The starting design is a 64-residue helical minibinder that lies against a DUF2513 domain-containing protein from Methylobacteriaceae. Its first helix makes most of the contacts, and its second meets the target's C-terminal end. Every structure and outcome described here comes from computational prediction, with no laboratory measurement behind it.

Target sequence: MKRDFDYVRKILLDIEGGQTEFETIDPDDEDEIDNPDREDKVKLAYHLNIMRQAGLIDVMTETFGGYELRGLTWEGHDFLDTIRDPEVWRKTKEGAGKVGGLTFGLIKDLGTAYLKHVAKERLGLDL

Starting binder sequence: SSFDESEVSILLALARIYAREGKRDPEAARKARRIAEGSLEEYEGEPIPESVRDALREIAERLS

The predicted pose of the binder on its target:
Amino acid sequence: MKRDFDYVRKILLDIEGGQTEFETIDPDDEDEIDNPDREDKVKLAYHLNIMRQAGLIDVMTETFGGYELRGLTWEGHDFLDTIRDPEVWRKTKEGAGKVGGLTFGLIKDLGTAYLKHVAKERLGLDL
Amino acid sequence: SSFDESEVSILLALARIYAREGKRDPEAARKARRIAEGSLEEYEGEPIPESVRDALREIAERLS
Repeated sequence: MKRDFDYVRKILLDIEGGQTEFETIDPDDEDEIDNPDREDKVKLAYHLNIMRQAGLIDVMTETFGGYELRGLTWEGHDFLDTIRDPEVWRKTKEGAGKVGGLTFGLIKDLGTAYLKHVAKERLGLDL
Repeated sequence: SSFDESEVSILLALARIYAREGKRDPEAARKARRIAEGSLEEYEGEPIPESVRDALREIAERLS
């Protein structure tokens, strides 16, 4: 499964908005093979797992049925703030696509560079 | 342009990033304060959301 960073951004916004419980399906759960929601819930499990590995979310409990979170980590708050603005996010995706695709690190670097550009242009600050 | 309408929110986001780091790094705290104070001055009298203006004021005061 490929990382979907539009989906990551949406999940981060949902967590900031107060969502702490996420229903997921383990891809190895044979009892869920015929669940009509399986594909979506497996995708959610994948993305929550890579977001945890990237240090963006604080997981309290993980079961076969889902995730319970304490919330965003400090890195999670910084990552979300970096790409919160839709124009920043659009430009970050364009830039990352030109240099080999999207990663958490590249998104953070390009998005931060754009935020600093705005600070330079509007405030004259060299950060 | 639509980007000009989001610029102060972008500056607030950057100030928040530095303010979080500023709890461990005095130089990051100074950057957060400079962004917040500069934004309040640059957008003085502009029709920006008061919640954004209040957030910038809070950063500037907390780190002064």

Residues numbered 74 and above belong to the target, and all lower numbers here refer to the binder. On binder helix 1, I10, L11 and L14 cover a largely nonpolar patch that includes target V88, L115, V118, A119 and L123. To one side, E7 forms a salt bridge with target R122 and S6 hydrogen-bonds to D85. Farther along, A13, I17 and R20 meet an acidic stretch around target D78 and D81. Each variant is built on and compared with the reference, the best design so far.

The first variant is I10->A/K23->R. Binder I10 rests against target D85, V88, L115 and V118, and K23 against W74. Incorporating the pair is predicted to boost affinity, and this becomes the reference. A10 touches only V118, R23 stays on W74, and contacts appear between S6 and E87, S9 and D85, and R24 and W74. The smaller side chain may let the helix settle closer, though either mutation could be responsible.

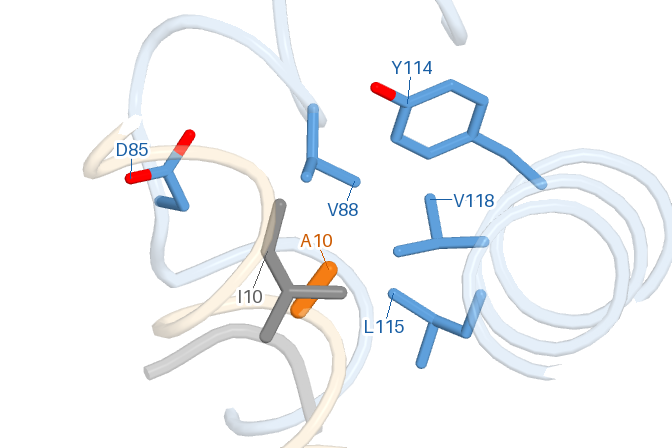
I10->A beside target D85, V88, L115 and V118, with the old side chain gray, the new one orange and target residues blue. Each close-up shows one of several predicted models, with close polar atoms joined by dashes; the text goes by what most predictions agree on, which may be fewer bonds.

E7->W replaces the glutamate that lies against target V118 and pairs with R122. The variant is computed to be strongly affinity-lowering. Tryptophan reaches V118, E121 and R122, but the salt bridge is gone and S6 leaves E87. Aromatic surface appears to be a poor substitute for a complementary charge here.

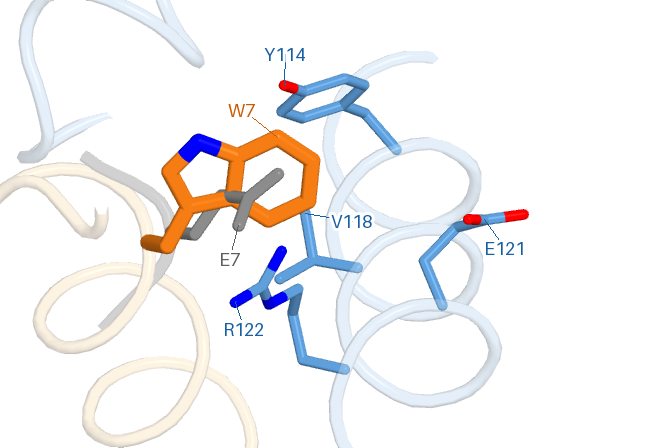
E7->W with target V118, E121 and R122.

R20->K alters a residue that touches target W74 and H77 and forms salt bridges to D78 and D81. With lysine in place, the binder is expected to bind much less well. K20 keeps W74 and the bridge to D78 but loses H77 and D81, while I17 slips from D78 and the S6 hydrogen bond to D85 disappears. Arginine's broad guanidinium group can probably span the aspartates in a way that lysine's compact amine cannot.

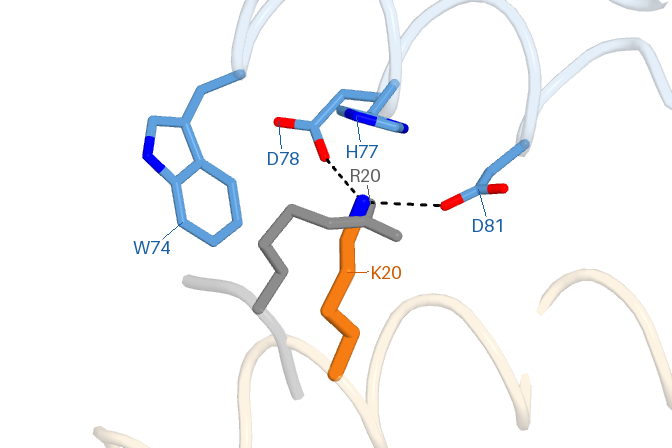
R20->K with target W74, H77, D78 and D81.

R20->Y puts an aromatic ring in place of the same aspartate-bridging arginine. The modelled result is a far looser partner for the target. Y20 retains only W74, and A13 loses contact with D81. Lying against the tryptophan is evidently too little to replace arginine's wider set of interactions.

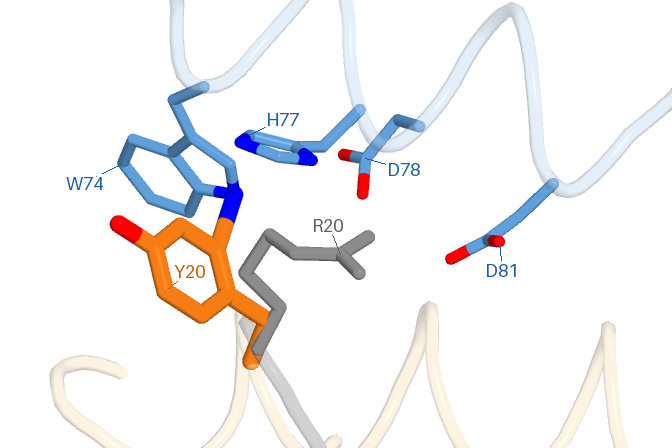
R20->Y with target W74, H77, D78 and D81.

In I17->N/Y43->D, the isoleucine being replaced lies across target D78 and D81, and the helix 2 tyrosine hydrogen-bonds to R122. Together these mutations are predicted to reduce affinity sharply. N17 keeps D78 and hydrogen-bonds to T82, D43 makes no lasting contact, and the binder's first three residues engage R122. Lost nonpolar packing at 17 and the missing tyrosine bond are both plausible causes.

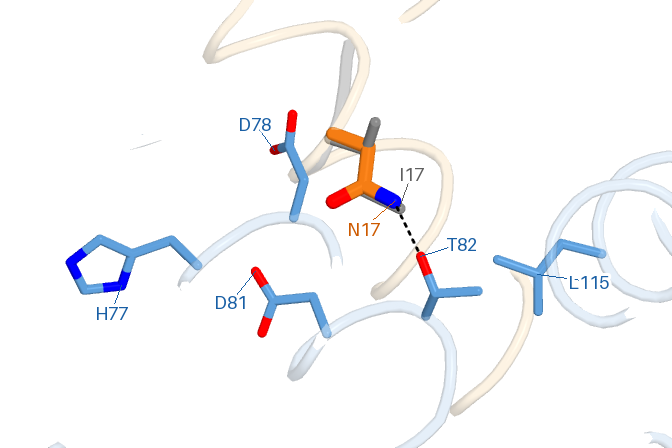
I17->N with target D78, D81 and T82.

A13->K lengthens a small side chain that sits against target D81. The prediction classes this variant as severely affinity-lowering. It yields no reliable bound arrangement, so new contacts cannot be read. Although lysine beside an aspartate looks attractive, there may simply be no room for it.

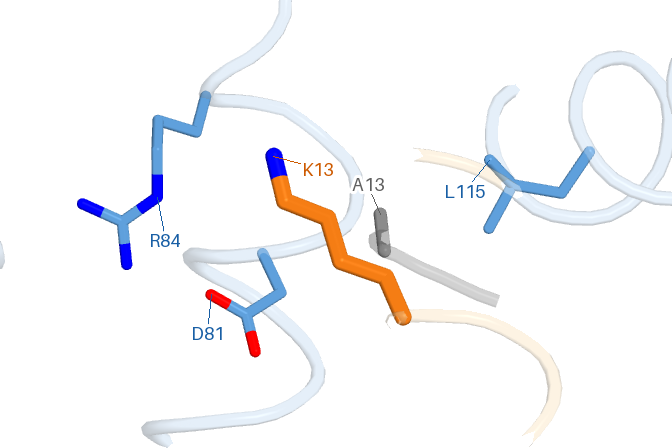
A13->K with target D81, R84 and L115.

A10->V enlarges the alanine that touches only target V118. With valine there, the binder is expected to bind less well. V10 reaches D85, V88, L115 and V118, and R20 gains a hydrogen bond to the H77 backbone, yet S6 loses E87, S9 loses D85 and L14 loses K116. This isolated mutation suggests that bulk at 10 wins local contacts by displacing its neighbors.

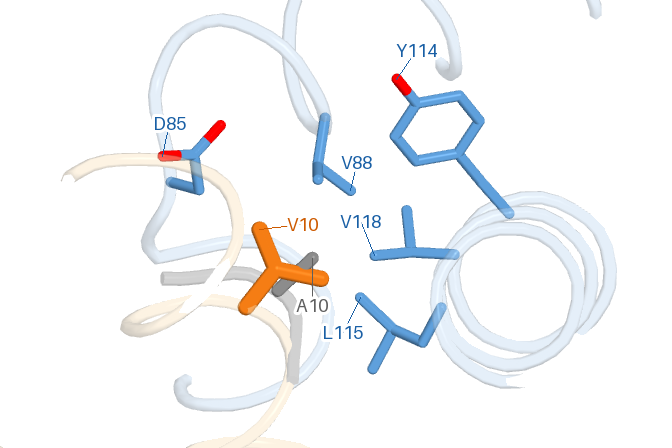
A10->V with target D85, V88, L115 and V118.

S6->K/A10->Y changes the serine that hydrogen-bonds to target D85 and touches E87, along with the alanine on V118. The combination is predicted to make a much looser partner. K6 forms a salt bridge with D85, and Y10 hydrogen-bonds to it while touching V88, L115 and V118, but S9 loses its contact there. Crowding at 10 would fit, although the lysine's share is unknown.

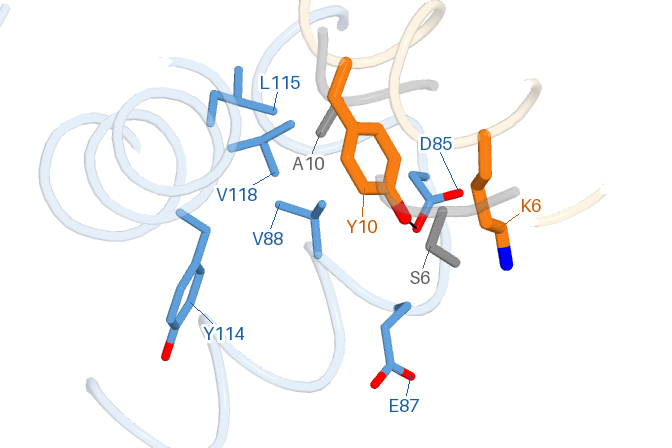
S6->K/A10->Y with target D85, E87, V88, L115 and V118.

L14->F/I35->M alters the leucine on target L115 and K116 and the isoleucine on L127. Incorporating both is computed to cut affinity steeply. No dependable binding geometry emerges. A rigid ring might overfill the space at 14, but there are no contacts to confirm this or to clear the methionine.

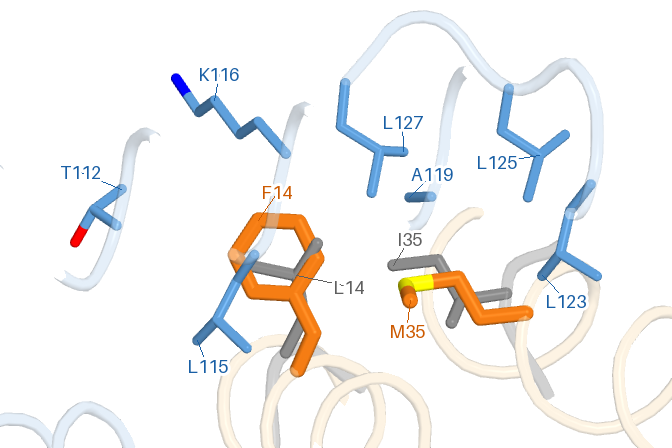
L14->F/I35->M with target L115, K116 and L127.

S9->N replaces a serine that touches target D85. This variant is predicted to be affinity-enhancing and becomes the reference, carrying A10 and R23 with it. N9 both contacts D85 and hydrogen-bonds to it, while S6 gives up its own bond to that residue. The longer amide is probably a better-placed donor for the carboxylate.

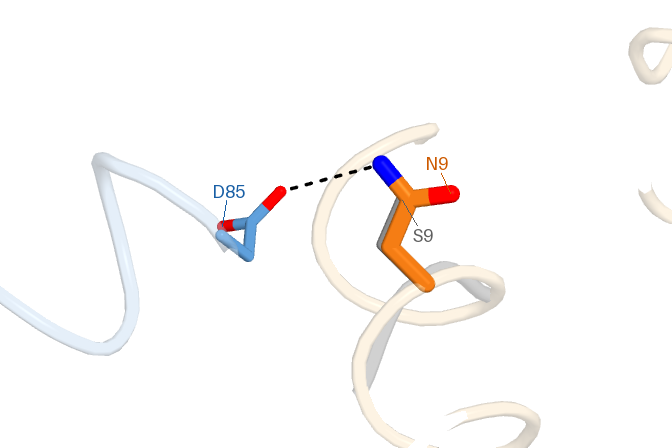
S9->N with target D85.

R20->E reverses the charge of the arginine that lies on target W74 and H77 and pairs with D78 and D81. The binder is then expected to bind worse, and the arginine stays. E20 touches only W74. Losing the salt bridges is a likely cause, but the contacts do not explain why the penalty is milder than those of lysine and tyrosine against the earlier reference.

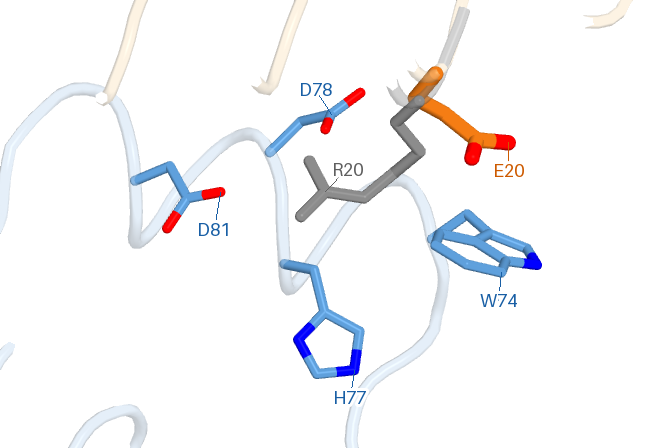
R20->E with target W74, H77, D78 and D81.

A10->R exchanges the small contact with target V118 for a long, basic side chain. In the model, the target finds this a looser partner. R10 forms a salt bridge with D85 and touches E87, V88, L115 and V118, and R20 bonds to the H77 backbone. However, N9 loses D85 altogether and S6 loses E87, so the new bridge seems to come at the expense of better interactions.

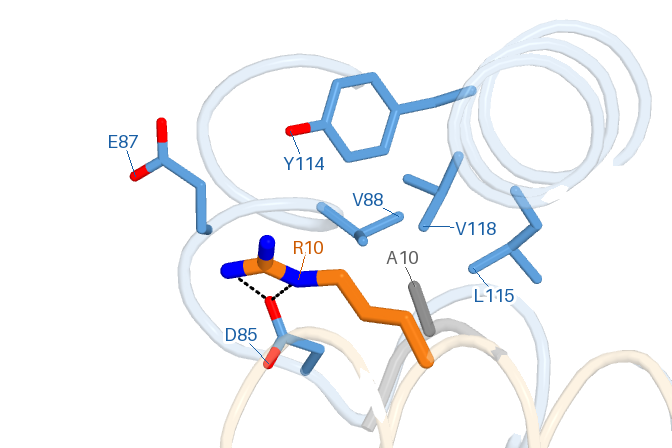
A10->R with target D85, E87, V88, L115 and V118.

A10->I/S39->A restores the original isoleucine where alanine touches target V118, and trims a serine that only grazes L123. The pair is predicted to reduce affinity greatly. I10 regains its former contacts and S6 bonds to D85 again, but N9 leaves D85 and S6 leaves E87. A39 remains marginal. The pattern resembles the other enlargements at 10, though a contribution from A39 cannot be excluded.

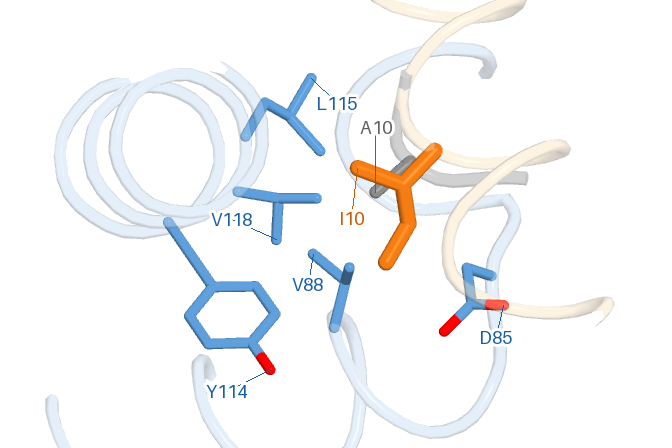
A10->I with target D85, V88, L115 and V118.

I35->V/A60->L shortens the isoleucine on target L127 and enlarges a helix 3 alanine that has no persistent target contact. The variant is computed to be affinity-enhancing, and both mutations pass into the new reference. V35 only brushes L123, L125 and L127, L60 stays clear of the target, and binder Y18 now rests on L127. Valine may make room for that contact, or leucine may improve the binder's own packing; their effects are not separated.

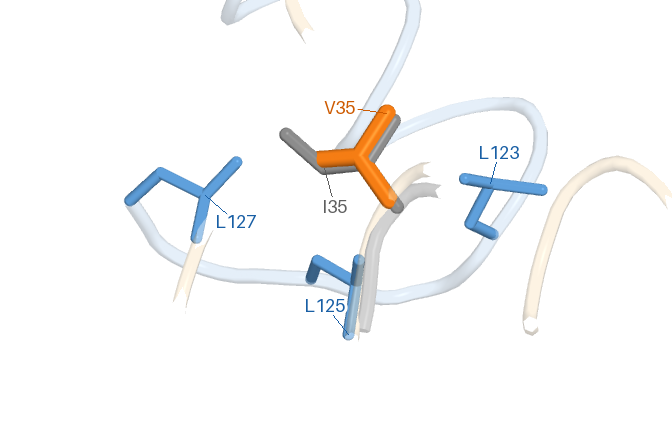
I35->V with target L123, L125 and L127.

E42->M replaces a glutamate lying against target L123. The binder is expected to bind about as well as before, and the reference is unchanged. M42 touches the same leucine. This contact perhaps needs only a stretch of aliphatic chain, which either residue supplies.

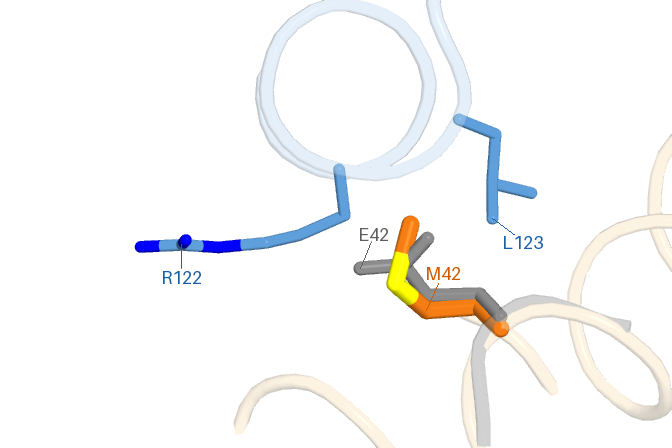
E42->M with target R122 and L123.

L11->M/R34->W changes the leucine seated on target V118, A119 and L123 and the arginine beside L125. The predicted result is a looser partner. M11 keeps V118 and L123 but trades A119 for R122, while W34 touches L125 and L127. Methionine may fit the nonpolar patch less snugly, although the tryptophan could also be responsible.

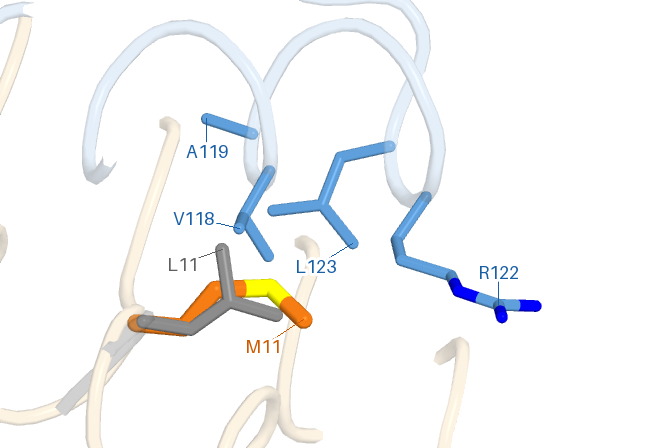
L11->M with target V118, A119, R122 and L123.

L11->F changes that leucine alone, again over target V118, A119 and L123. Incorporating it is predicted to reduce affinity substantially. F11 keeps those contacts and adds R122, V35 reaches L127 and S6 bonds to D85, but A10 lifts off V118. The ring probably shifts the helix, suggesting that shape matters here as well as hydrophobicity.

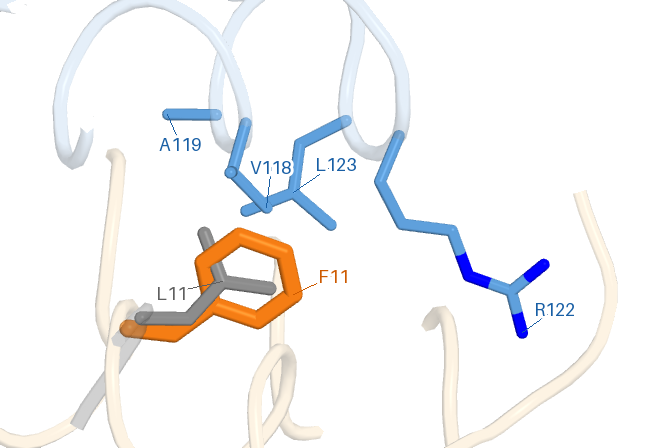
L11->F with target V118, A119, R122 and L123.

I17->R/Y18->F replaces the isoleucine now lying on target D78, D81 and T82 and the tyrosine on L127. This variant is computed to be strongly affinity-lowering. R17 touches D78 without forming a salt bridge and hydrogen-bonds to T82 and T112, while F18 keeps L127. A13 gains L115 and S6 bonds to D85, but positions 16 and 17 both lose D81. As with asparagine, a polar group may fit poorly at 17, though neither was tested alone.

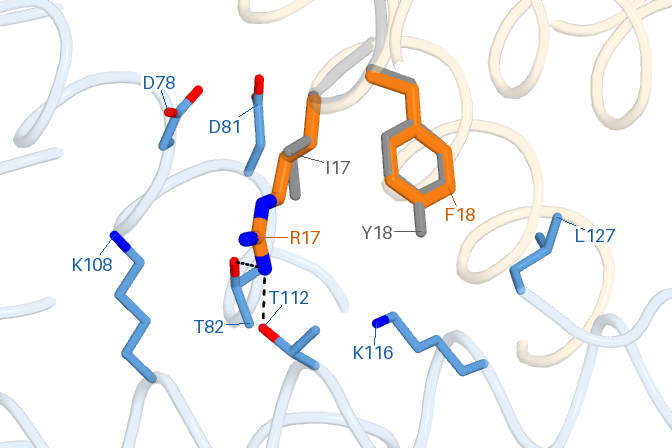
I17->R/Y18->F with target D78, D81, T82, T112 and L127.

The best design overall is the reference that carries S9->N/I10->A/K23->R/I35->V/A60->L. It is predicted to bind far better than the start, and its interface is modelled with confidence.

Final binder sequence: SSFDESEVNALLALARIYAREGRRDPEAARKARRVAEGSLEEYEGEPIPESVRDALREILERLS

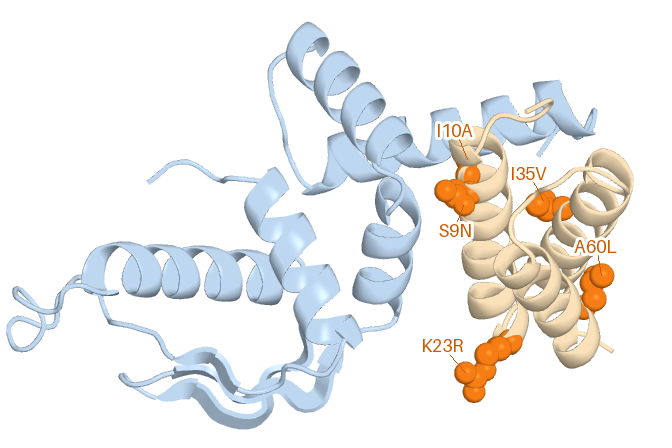
The final complex, with the target pale blue, the binder pale orange and side chains that differ from the start shown as orange spheres.

The predictions favor a closely seated first helix with a few well-placed polar anchors. These are binder E7 against target R122, N9 donating a hydrogen bond to D85, and R20 spanning D78 and D81, where even lysine is a poor replacement. Between them, the models prefer alanine at 10 and 13 and leucine at 11 on target V118, A119 and L123. L14 on target L115 and K116 and the nonpolar I17 also look worth keeping, though that evidence comes from paired mutations.

At the edges, the favored design has R23 on target W74, Y18 on L127 and a small V35 nearby, while position 42 accepts glutamate or methionine. The main things to avoid are added bulk at 10, 11 and 13, loss of the salt bridges at 7 and 20, and side chains that gain contacts of their own by pushing their neighbors off the target.